# Designing a minibinder against a bacterial phosphatidic acid phosphatase type 2/haloperoxidase domain-containing protein

Target sequence: MKELDRHASRPIHALSLGLLDYLLVVPGMMFGSYLMPVTLSLVGLYLGWKFTLVGLAACLATLAITDPLKHWAARPRPQPLEAPRRIPLRGLVKNPSFPSGDSAQAAMITMMLWLNAPMEGWPRHVLLLIAPACMFARVYFGAHWVGDTLAGAAIGAAVWFVFQGLFGDFLAA

Starting minibinder: SKKELIKFALKEYLDFMVSQFRAYQRVEELADDDDDDDDDDDDDDDEVEKIQSEMFDRMVRVFFANFAASAKIHEER

Folding the sequences together gives this model.
Amino acid sequence: MKELDRHASRPIHALSLGLLDYLLVVPGMMFGSYLMPVTLSLVGLYLGWKFTLVGLAACLATLAITDPLKHWAARPRPQPLEAPRRIPLRGLVKNPSFPSGDSAQAAMITMMLWLNAPMEGWPRHVLLLIAPACMFARVYFGAHWVGDTLAGAAIGAAVWFVFQGLFGDFLAA
Amino acid sequence: SKKELIKFALKEYLDFMVSQFRAYQRVEELADDDDDDDDDDDDDDDEVEKIQSEMFDRMVRVFFANFAASAKIHEER
Repeated sequence: MKELDRHASRPIHALSLGLLDYLLVVPGMMFGSYLMPVTLSLVGLYLGWKFTLVGLAACLATLAITDPLKHWAARPRPQPLEAPRRIPLRGLVKNPSFPSGDSAQAAMITMMLWLNAPMEGWPRHVLLLIAPACMFARVYFGAHWVGDTLAGAAIGAAVWFVFQGLFGDFLAA
Repeated sequence: SKKELIKFALKEYLDFMVSQFRAYQRVEELADDDDDDDDDDDDDDDEVEKIQSEMFDRMVRVFFANFAASAKIHEER
């Protein structure tokens, strides 16, 4: 399983996308520990302040799941990249790689927006690209393995679906 | 006006993102420096902690500014 995950990750780690690094840094940073609360405040600007508050609670719940799993799995992060990146973006903390906390938070917000944005038709589904963009960026910059991001995304999505059910009346009011 | 509050919040978010990106780069540069012959490595750890404290402080300020803007925009709901 881990060998397959490393095999799937290595082509992405070997890429050098040049100036696209500056575009990819945005989804790569938005859901980290220092940006996530501010990203939620911006989401609240769009959806309403109640979503910021419930989102913060869901963010903490997501951390309460991912942090113990990180210590349990103790997976090393990818080696430093040999291929050049214009931007160094591996992360500010030295915690284990699996599961990806940033991917979990991105998926949590993706589900929040997809379920609650006042949009109709196919444009609503463009919102689903937020988590994959973060996941790809985290692998591309060498912060995580593909499996880390998949597990993280599953956790974050599940957390938001639970919170949507628990707080739906409060969010609608 | 609601339009001005939205512009303010977006500008604050973008400025915050740039500042955090620069802070990430400073920390990454400190981590990439070889520390095998430099007794200033304790100073590097202190500098990383200072940068992280500044990142946290700015995060808190920008969050509450944007949350206040959000509350004003949506107070009639």

All structures and binding effects described here are inferred by computation, not observed in experiments.

## 1. Gln20His, Tyr24Phe and Gln52Thr

In the starting design, which is the first reference, binder Gln20 lies against target Met29, Tyr34 and Leu35. Binder Tyr24 touches target Met29, Leu89 and Leu92, while binder Gln52 meets target Tyr34.

The mutant is predicted to bind far worse and is dropped. It has no reliable modelled pose, so the loss cannot be traced to a particular contact or mutation.

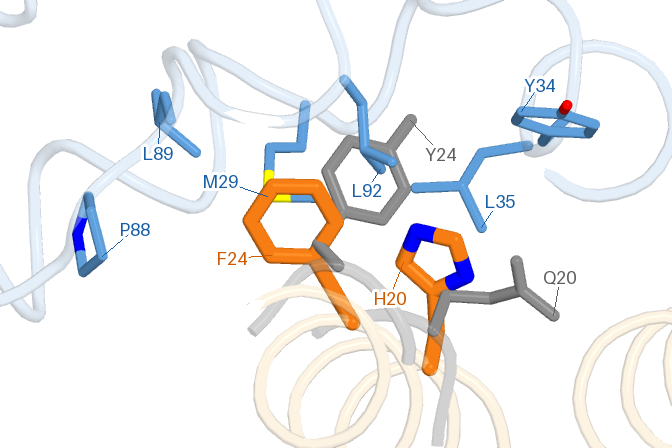
Tyr24Phe and Gln20His near target Met29, Tyr34, Leu35, Leu89 and Leu92, with old side chains gray, new ones orange and target residues blue. These views use one predicted model apiece and draw its polar contacts as dashes; the text follows the consensus of the predictions, so the two can differ.

## 2. Asn66Asp

Asn66, on the binder's second helix, forms a hydrogen bond with target Ser41. Aspartate keeps its shape but adds a negative charge.

Predicted binding is far worse, and the reference stands. No dependable pose emerges, but a plausible cause is the cost of stripping water from a charge beside a largely nonpolar target helix.

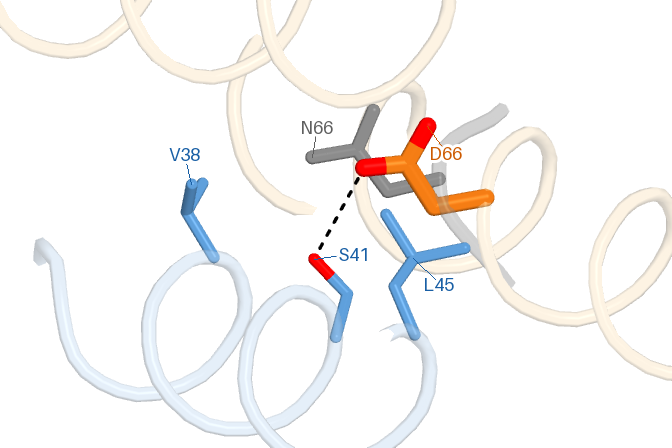
Asn66Asp beside target Val38, Ser41 and Leu45.

## 3. Ile73Asn

Near the end of the second helix, binder Ile73 rests on target Leu45.

This mutant is predicted to bind much worse, lacks a credible pose and is set aside. A polar amide is probably a poor partner for leucine, and asparagine also favors helices less than isoleucine does.

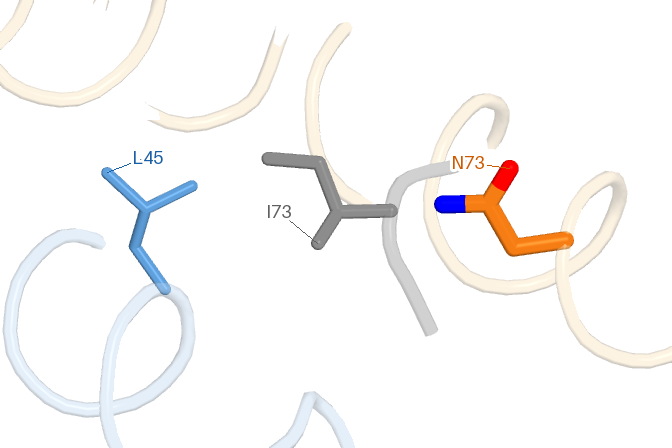
Ile73Asn near target Leu45, with the mutant laid onto the reference pose.

## 4. Glu28Asp, Met59Leu and Phe63Leu

Binder Glu28 touches target Pro88, and binder Met59 lies against target Tyr34 and Pro37. Binder Phe63 sits among target Pro37, Ser41, Thr52 and Leu56.

Although each mutation is conservative, together they are predicted to bind far worse and are discarded. The pose is uncertain. Leucine may underfill the space around the Phe63 ring, but the other mutations could be responsible.

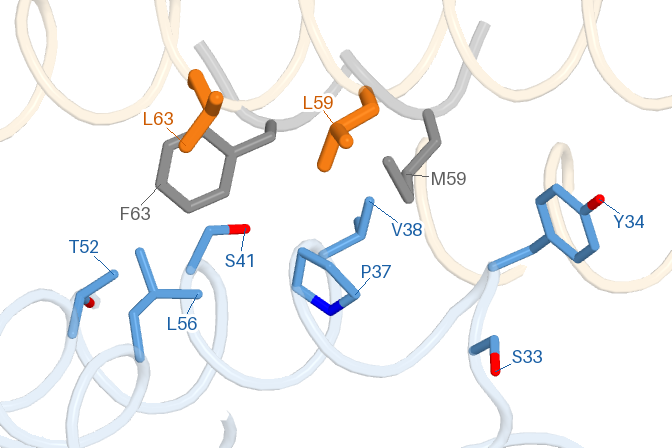
Phe63Leu and Met59Leu, laid onto the reference pose, near target Tyr34, Pro37, Ser41, Thr52 and Leu56.

## 5. Leu10Tyr, Val27Tyr and Gln52Phe

Aromatic rings replace binder Leu10, Val27 and Gln52, which touch target Leu42, Leu92 and Tyr34, respectively.

The mutant is predicted to bind worse, so the reference is unchanged. Binder Tyr10 only grazes target Leu42, binder Tyr27 meets target Gly91 and Leu92, and binder Phe52 trades target Tyr34 for Leu92. Binder Tyr13 and Phe16 lose their packing against target Thr39 and Tyr34, respectively. The added bulk may shift the first helix, at a cost that new contacts elsewhere do not repay.

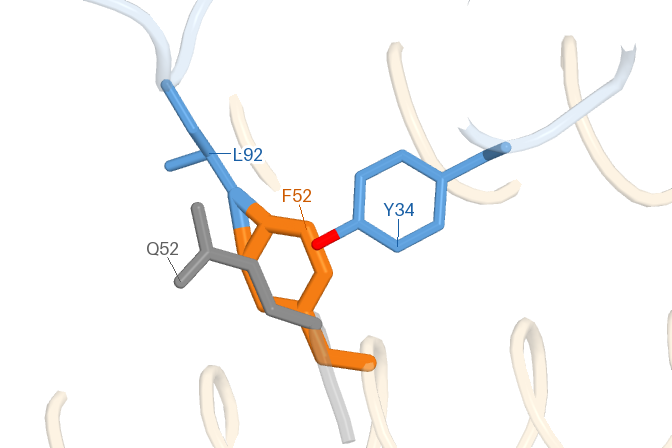
Gln52Phe with target Tyr34 and Leu92.

## 6. Tyr13Leu, Phe16Tyr and Phe63Asp

Binder Tyr13 covers target Val38, Thr39 and Leu42 and hydrogen-bonds to Thr39. Binder Phe16 touches target Tyr34, Leu35 and Val38, and binder Phe63 occupies the site between target Pro37 and Leu56.

The prediction is for far worse binding, with no trustworthy pose, and the mutant is dropped. Leucine cannot make the tyrosine's hydrogen bond, and aspartate brings charge to a mostly hydrophobic site. Either could contribute, as could the new hydroxyl at position 16.

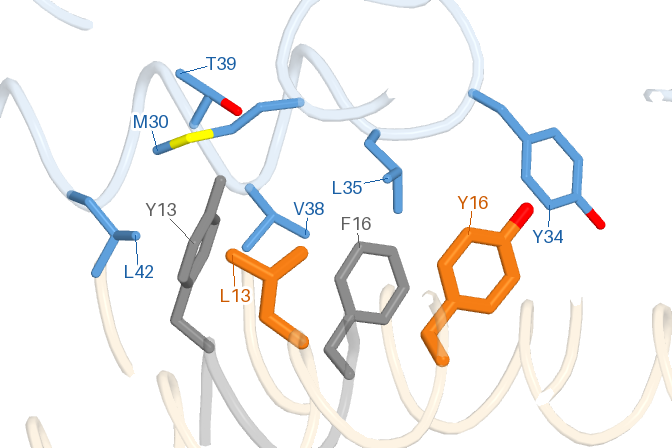
Tyr13Leu and Phe16Tyr near target Tyr34, Leu35, Val38, Thr39 and Leu42.

## 7. Ala31Trp

Ala31, on the binder's first helix, makes no lasting contact with the target.

The mutant is predicted to bind better and becomes the reference. Trp31 reaches the target loop at Arg90, Leu92, Val93 and Lys94. Nearby, binder Gln25 gains a hydrogen bond to the target Pro88 backbone, and binder Glu28 forms a salt bridge with target Arg90. The large ring probably helps by covering loop surface beyond alanine's reach. The gain comes even though binder Met17 loses target Leu35 and binder Asn66 loses its hydrogen bond to target Ser41.

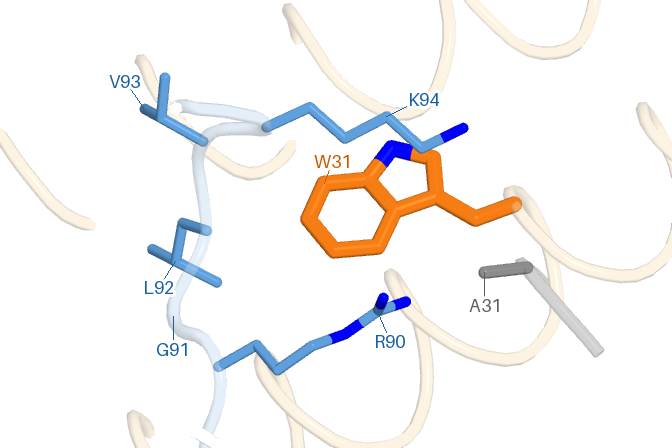
Ala31Trp beside the target segment from Arg90 to Lys94.

## 8. Phe67Lys

Binder Phe67 nestles against Trp49, Thr52 and Leu53 on a target helix.

With lysine there, the design is predicted to bind far worse and has no convincing pose, so the Trp31 reference stays. A flexible, charged chain is probably a poor substitute for a flat ring on this hydrophobic patch.

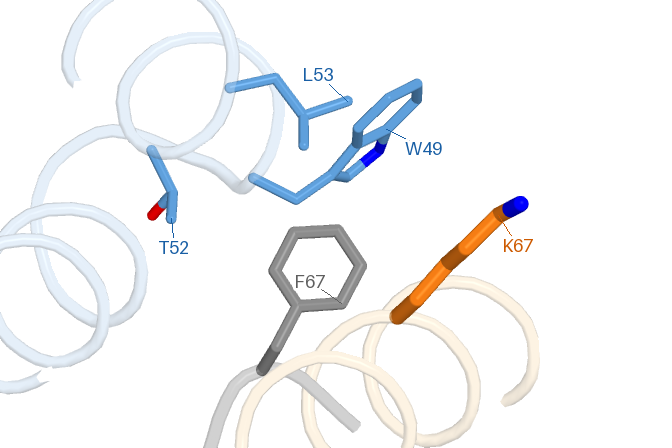
Phe67Lys, laid onto the reference pose, near target Trp49, Thr52 and Leu53.

## 9. Tyr24Asp

In the reference, binder Tyr24 spans target Met29, Leu89, Gly91 and Leu92.

The mutant is predicted to bind about as well as the reference and is not kept. Asp24 retains only target Gly91, while binder Gln20 and Met17 pick up target Met29 and Leu35, respectively. These neighbors may compensate for the missing ring, and the loop edge may be exposed enough to tolerate a charge.

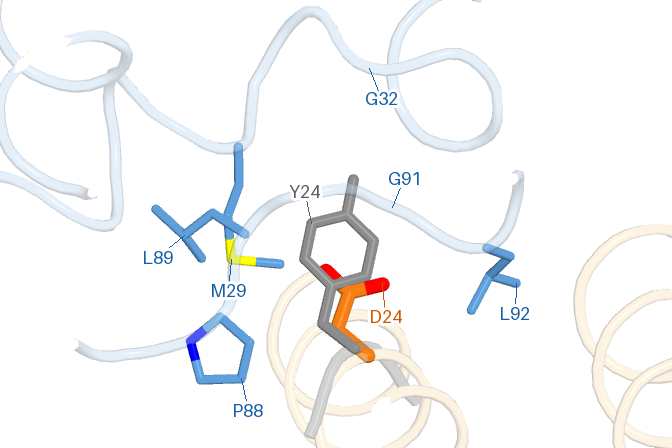
Tyr24Asp near target Met29, Leu89, Gly91 and Leu92.

## 10. Phe16Lys, Val27Asp and Trp31Met

Binder Phe16 contacts target Tyr34, Leu35 and Val38. Binder Val27 touches target Leu92, and binder Trp31 lies along the same loop from Arg90 to Lys94.

Far worse binding is predicted, and none of the mutations is retained. Without a reliable pose, the likeliest explanation is some combination of placing charges against nonpolar residues and removing the tryptophan ring.

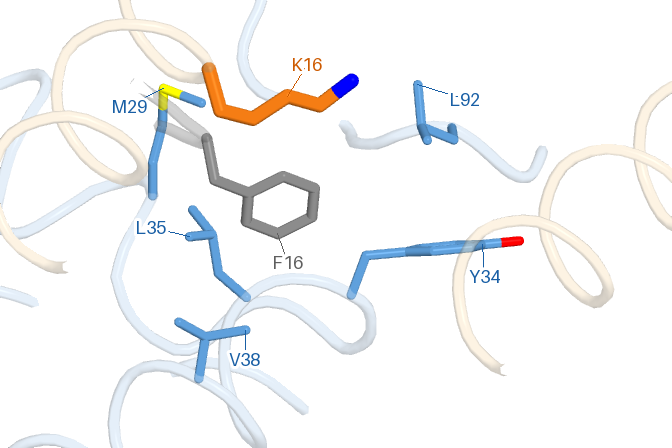
Phe16Lys, laid onto the reference pose, near target Tyr34, Leu35 and Val38.

## 11. Gln20Asp, Ala23His and Phe63Asn

Binder Gln20 now touches target Leu35, and binder Ala23 just brushes target Leu92. Binder Phe63 still contacts target Pro37, Ser41, Thr52 and Leu56.

This combination is predicted to bind much worse and is dropped. Binder Asp20 meets target Met29 and forms a salt bridge with target Arg90, but binder His23 finds no steady partner. Binder Asn63 keeps only target Pro37, hydrogen-bonding to its backbone, and binder Tyr24 and Val27 both lose target Leu92. The new polar interactions apparently cannot replace the lost hydrophobic packing.

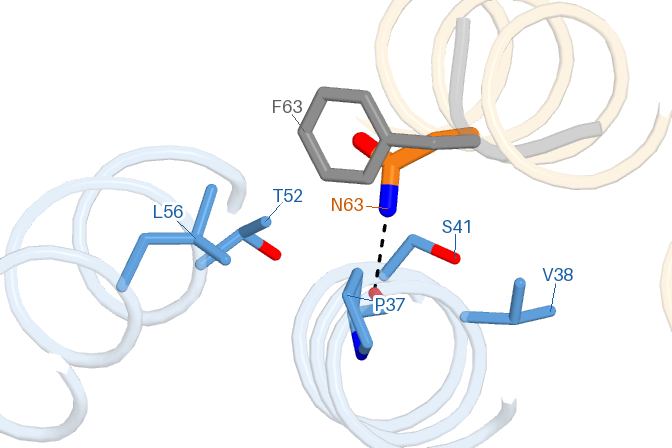
Phe63Asn among target Pro37, Ser41, Thr52 and Leu56.

## 12. Lys7Ala

Binder Lys7, early in the first helix, has no persistent target contact.

Predicted binding is essentially unchanged, and the reference keeps its lysine. Alanine also makes no steady contact, which suggests that this position contributes little to the interface.

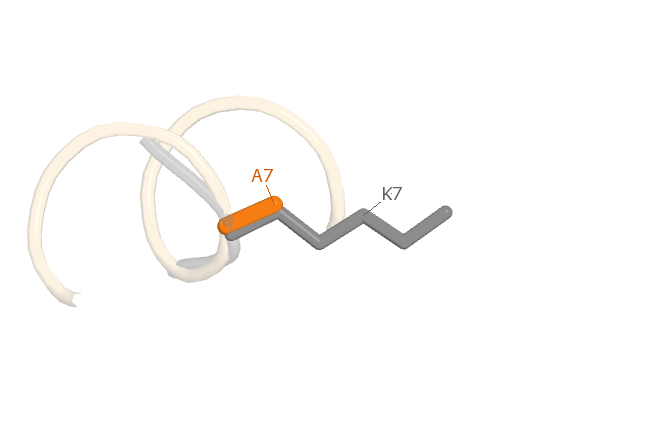
Lys7Ala, with no target residue close enough to be drawn.

## 13. Glu28Trp, Met55Leu and Ser70Gln

Binder Glu28 touches target Pro88 and pairs with target Arg90, while binder Met55 bridges target Tyr34 and Leu92. Binder Ser70 sits against target Leu45 and hydrogen-bonds to the backbone of target Gly44 and Leu45.

The mutant is predicted to bind far worse and is rejected. Binder Trp28 lies against target Arg85, Pro88 and Arg90 without the salt bridge, and binder Leu55 keeps only target Tyr34. Binder Gln70 touches target Gly44, Leu45 and Trp49, but its hydrogen bonding moves to the target Ser41 backbone. Binder Gln25 and His74 also lose backbone hydrogen bonds, so the larger side chains may disturb the fit at both ends of the site.

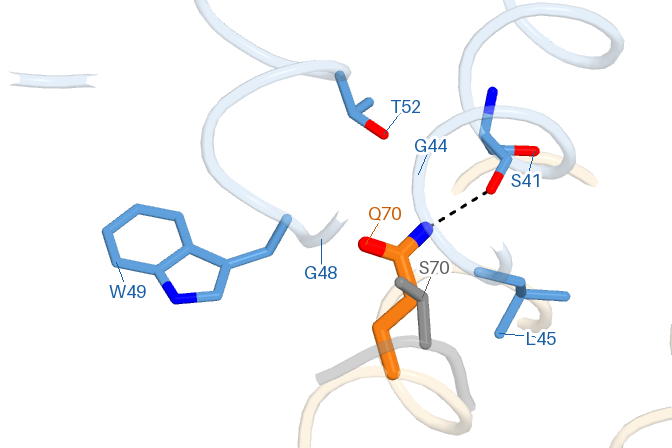
Ser70Gln near target Ser41, Gly44, Leu45 and Trp49.

## 14. Glu28Ile, Asp35Lys and His74Phe

Binder Glu28 contacts target Pro88 and Arg90, and binder Asp35 skims target Lys94. Binder His74 touches target Gly48 and hydrogen-bonds to the backbone of target Gly44 and Leu45.

The mutant is predicted to bind about the same, leaving the reference in place. Binder Ile28 keeps target Pro88, binder Lys35 has no stable contact, and binder Phe74 lies against target Leu47 and Gly48. New nonpolar contact may offset the lost polar interactions, so neither the salt bridge nor the histidine's hydrogen bonds appear indispensable.

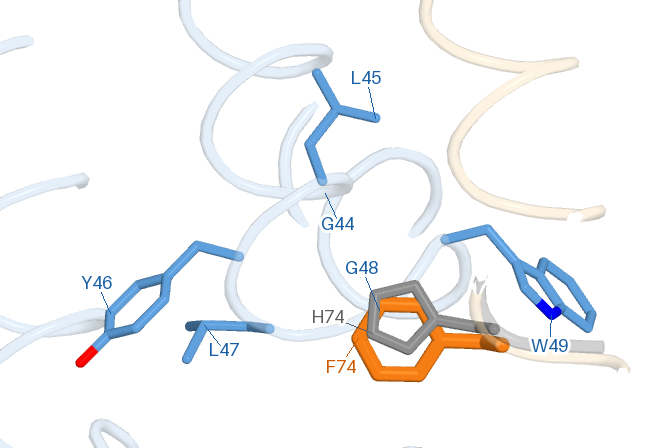
His74Phe beside target Gly44, Leu45, Leu47 and Gly48.

## 15. Gln25Leu, Glu28Asp and Phe67His

Binder Gln25 touches target Pro88 and hydrogen-bonds to its backbone, next to the salt bridge between binder Glu28 and target Arg90. Binder Phe67 covers target Trp49, Thr52 and Leu53.

Binding is predicted to be far worse, no firm pose is found, and the mutant is discarded. A more polar residue at position 67 would fit the result for Phe67Lys, although the mutations facing the loop may also matter.

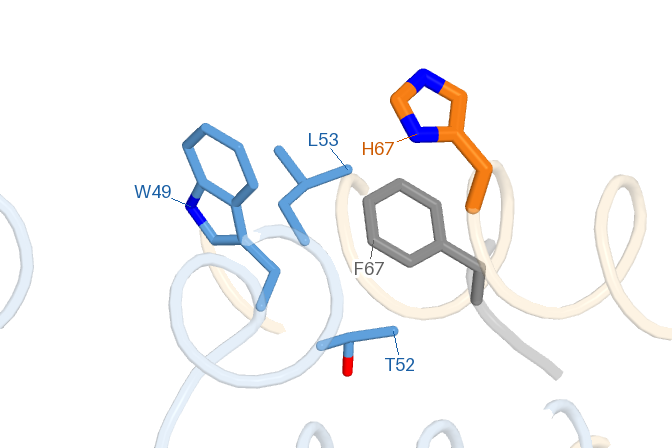
Phe67His near target Trp49, Thr52 and Leu53.

## 16. Gln20Val, Tyr24Asp and Asn66Ile

Binder Gln20 touches target Leu35, and binder Tyr24 spans target Met29, Leu89, Gly91 and Leu92. Binder Asn66 makes only glancing contact with target Val38, Ser41 and Leu42.

The mutant is predicted to bind better, and all three mutations enter the reference. Binder Val20 fits against target Met29 and Leu35, and binder Ile66 against target Ser41. Binder Asp24 now hydrogen-bonds to the backbone of target Arg90, Gly91 and Leu92, a role suited to a carboxylate facing loop amide groups. Since Tyr24Asp alone makes little difference, the gain probably depends on one or both hydrophobic mutations, perhaps acting with it.

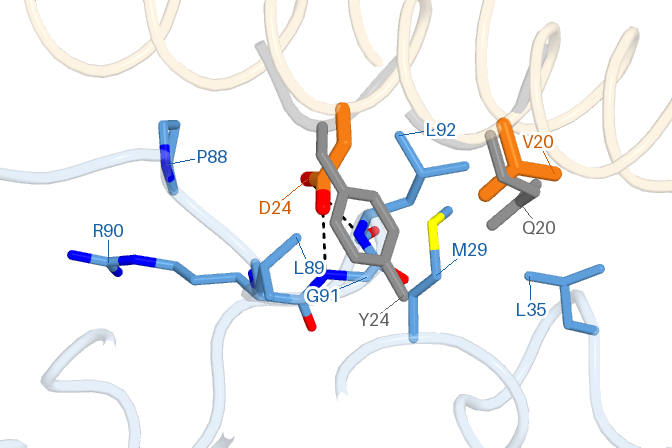
Tyr24Asp and Gln20Val near target Met29, Leu35, Arg90, Gly91 and Leu92.

## 17. Ala9Leu, Met17Phe and Gln52His

Binder Ala9 touches target Leu45, and binder Met17 contacts target Val26, Met29 and Leu35. Binder Gln52 rests on target Tyr34 and hydrogen-bonds to the target Leu92 backbone.

Little change in binding is predicted, and the reference is retained. Binder Leu9 keeps the same partner, Phe17 adds target Val25 and Met30, and His52 adds hydrogen bonding to target Tyr34. Losses may cancel these gains: binder Ala23 and Met55 leave target Leu92, and binder Asp24 loses its bond to target Arg90.

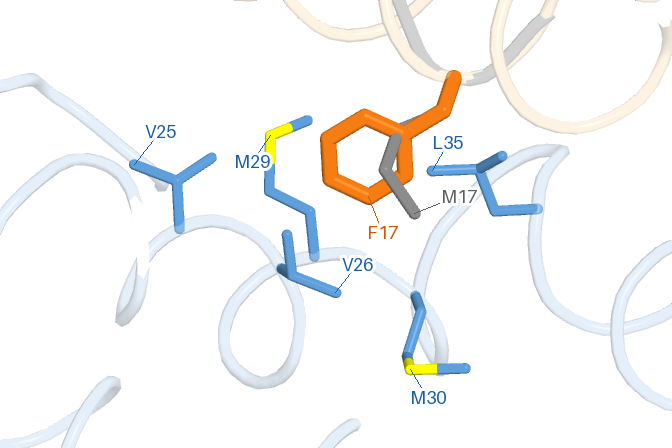
Met17Phe among target Val25, Val26, Met29, Met30 and Leu35.

## 18. Leu10Phe, Gln52His and Ala71Ile

Binder Leu10 touches target Leu42, binder Gln52 contacts target Tyr34 and Leu92, and binder Ala71 sits at the fringe of target Trp49.

The mutant is predicted to bind on a par with the reference and is not adopted. Binder Phe10 keeps target Leu42, Ile71 settles against target Trp49, and His52 again hydrogen-bonds to target Tyr34. Once more, binder Asp24 loses its bond to target Arg90 and binder Met55 leaves target Leu92, suggesting that the histidine exchanges contacts rather than simply adding them.

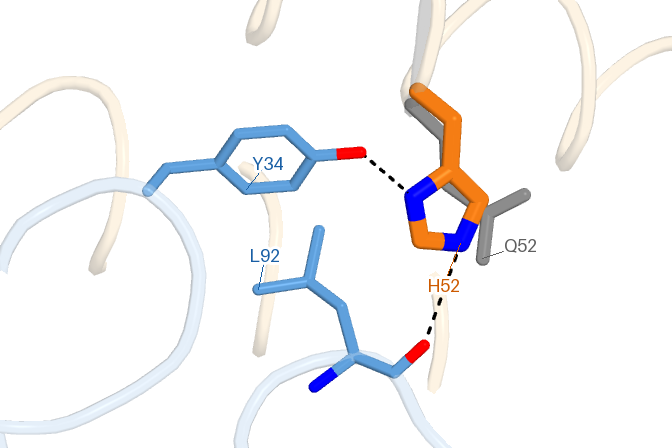
Gln52His with target Tyr34 and Leu92.

## The final design and what the target favors

The best design is mutant 16, carrying Gln20Val, Tyr24Asp, Ala31Trp and Asn66Ile. It is predicted to bind far better than the starting design, with a confidently modelled interface.

Final sequence: SKKELIKFALKEYLDFMVSVFRADQRVEELWDDDDDDDDDDDDDDDEVEKIQSEMFDRMVRVFFAIFAASAKIHEER

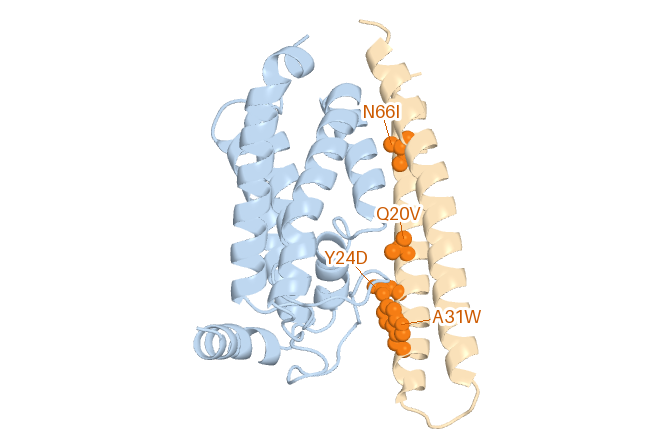
The final complex, with the target pale blue, the binder pale orange and side chains that differ from the start as orange spheres.

The predictions favor hydrophobic coverage of the target's helices. Binder Phe67 against target Trp49 and Leu53, and binder Ile73 against target Leu45, have the most direct support. Binder Tyr13, Phe16 and Phe63 also look worth keeping as aromatics, though they are only changed alongside other residues. Nonpolar side chains appear to suit binder positions 17 and 20, beside target Met29 and Leu35, and position 66, beside target Ser41.

At the target loop from Pro88 to Lys94, the predictions favor tryptophan at binder position 31 and accommodate polar partners: Asp24 and Gln25 for the backbone, and Glu28, apparently replaceable, for target Arg90. A small hydrogen-bonding residue at binder position 70 seems to suit the backbone of target Gly44 and Leu45.

The predictions argue against charge at binder positions 66 and 67, a polar replacement for Ile73 and, less directly, a smaller residue at 63. They also give little reason to add bulk at existing contacts when doing so displaces the neighboring ones.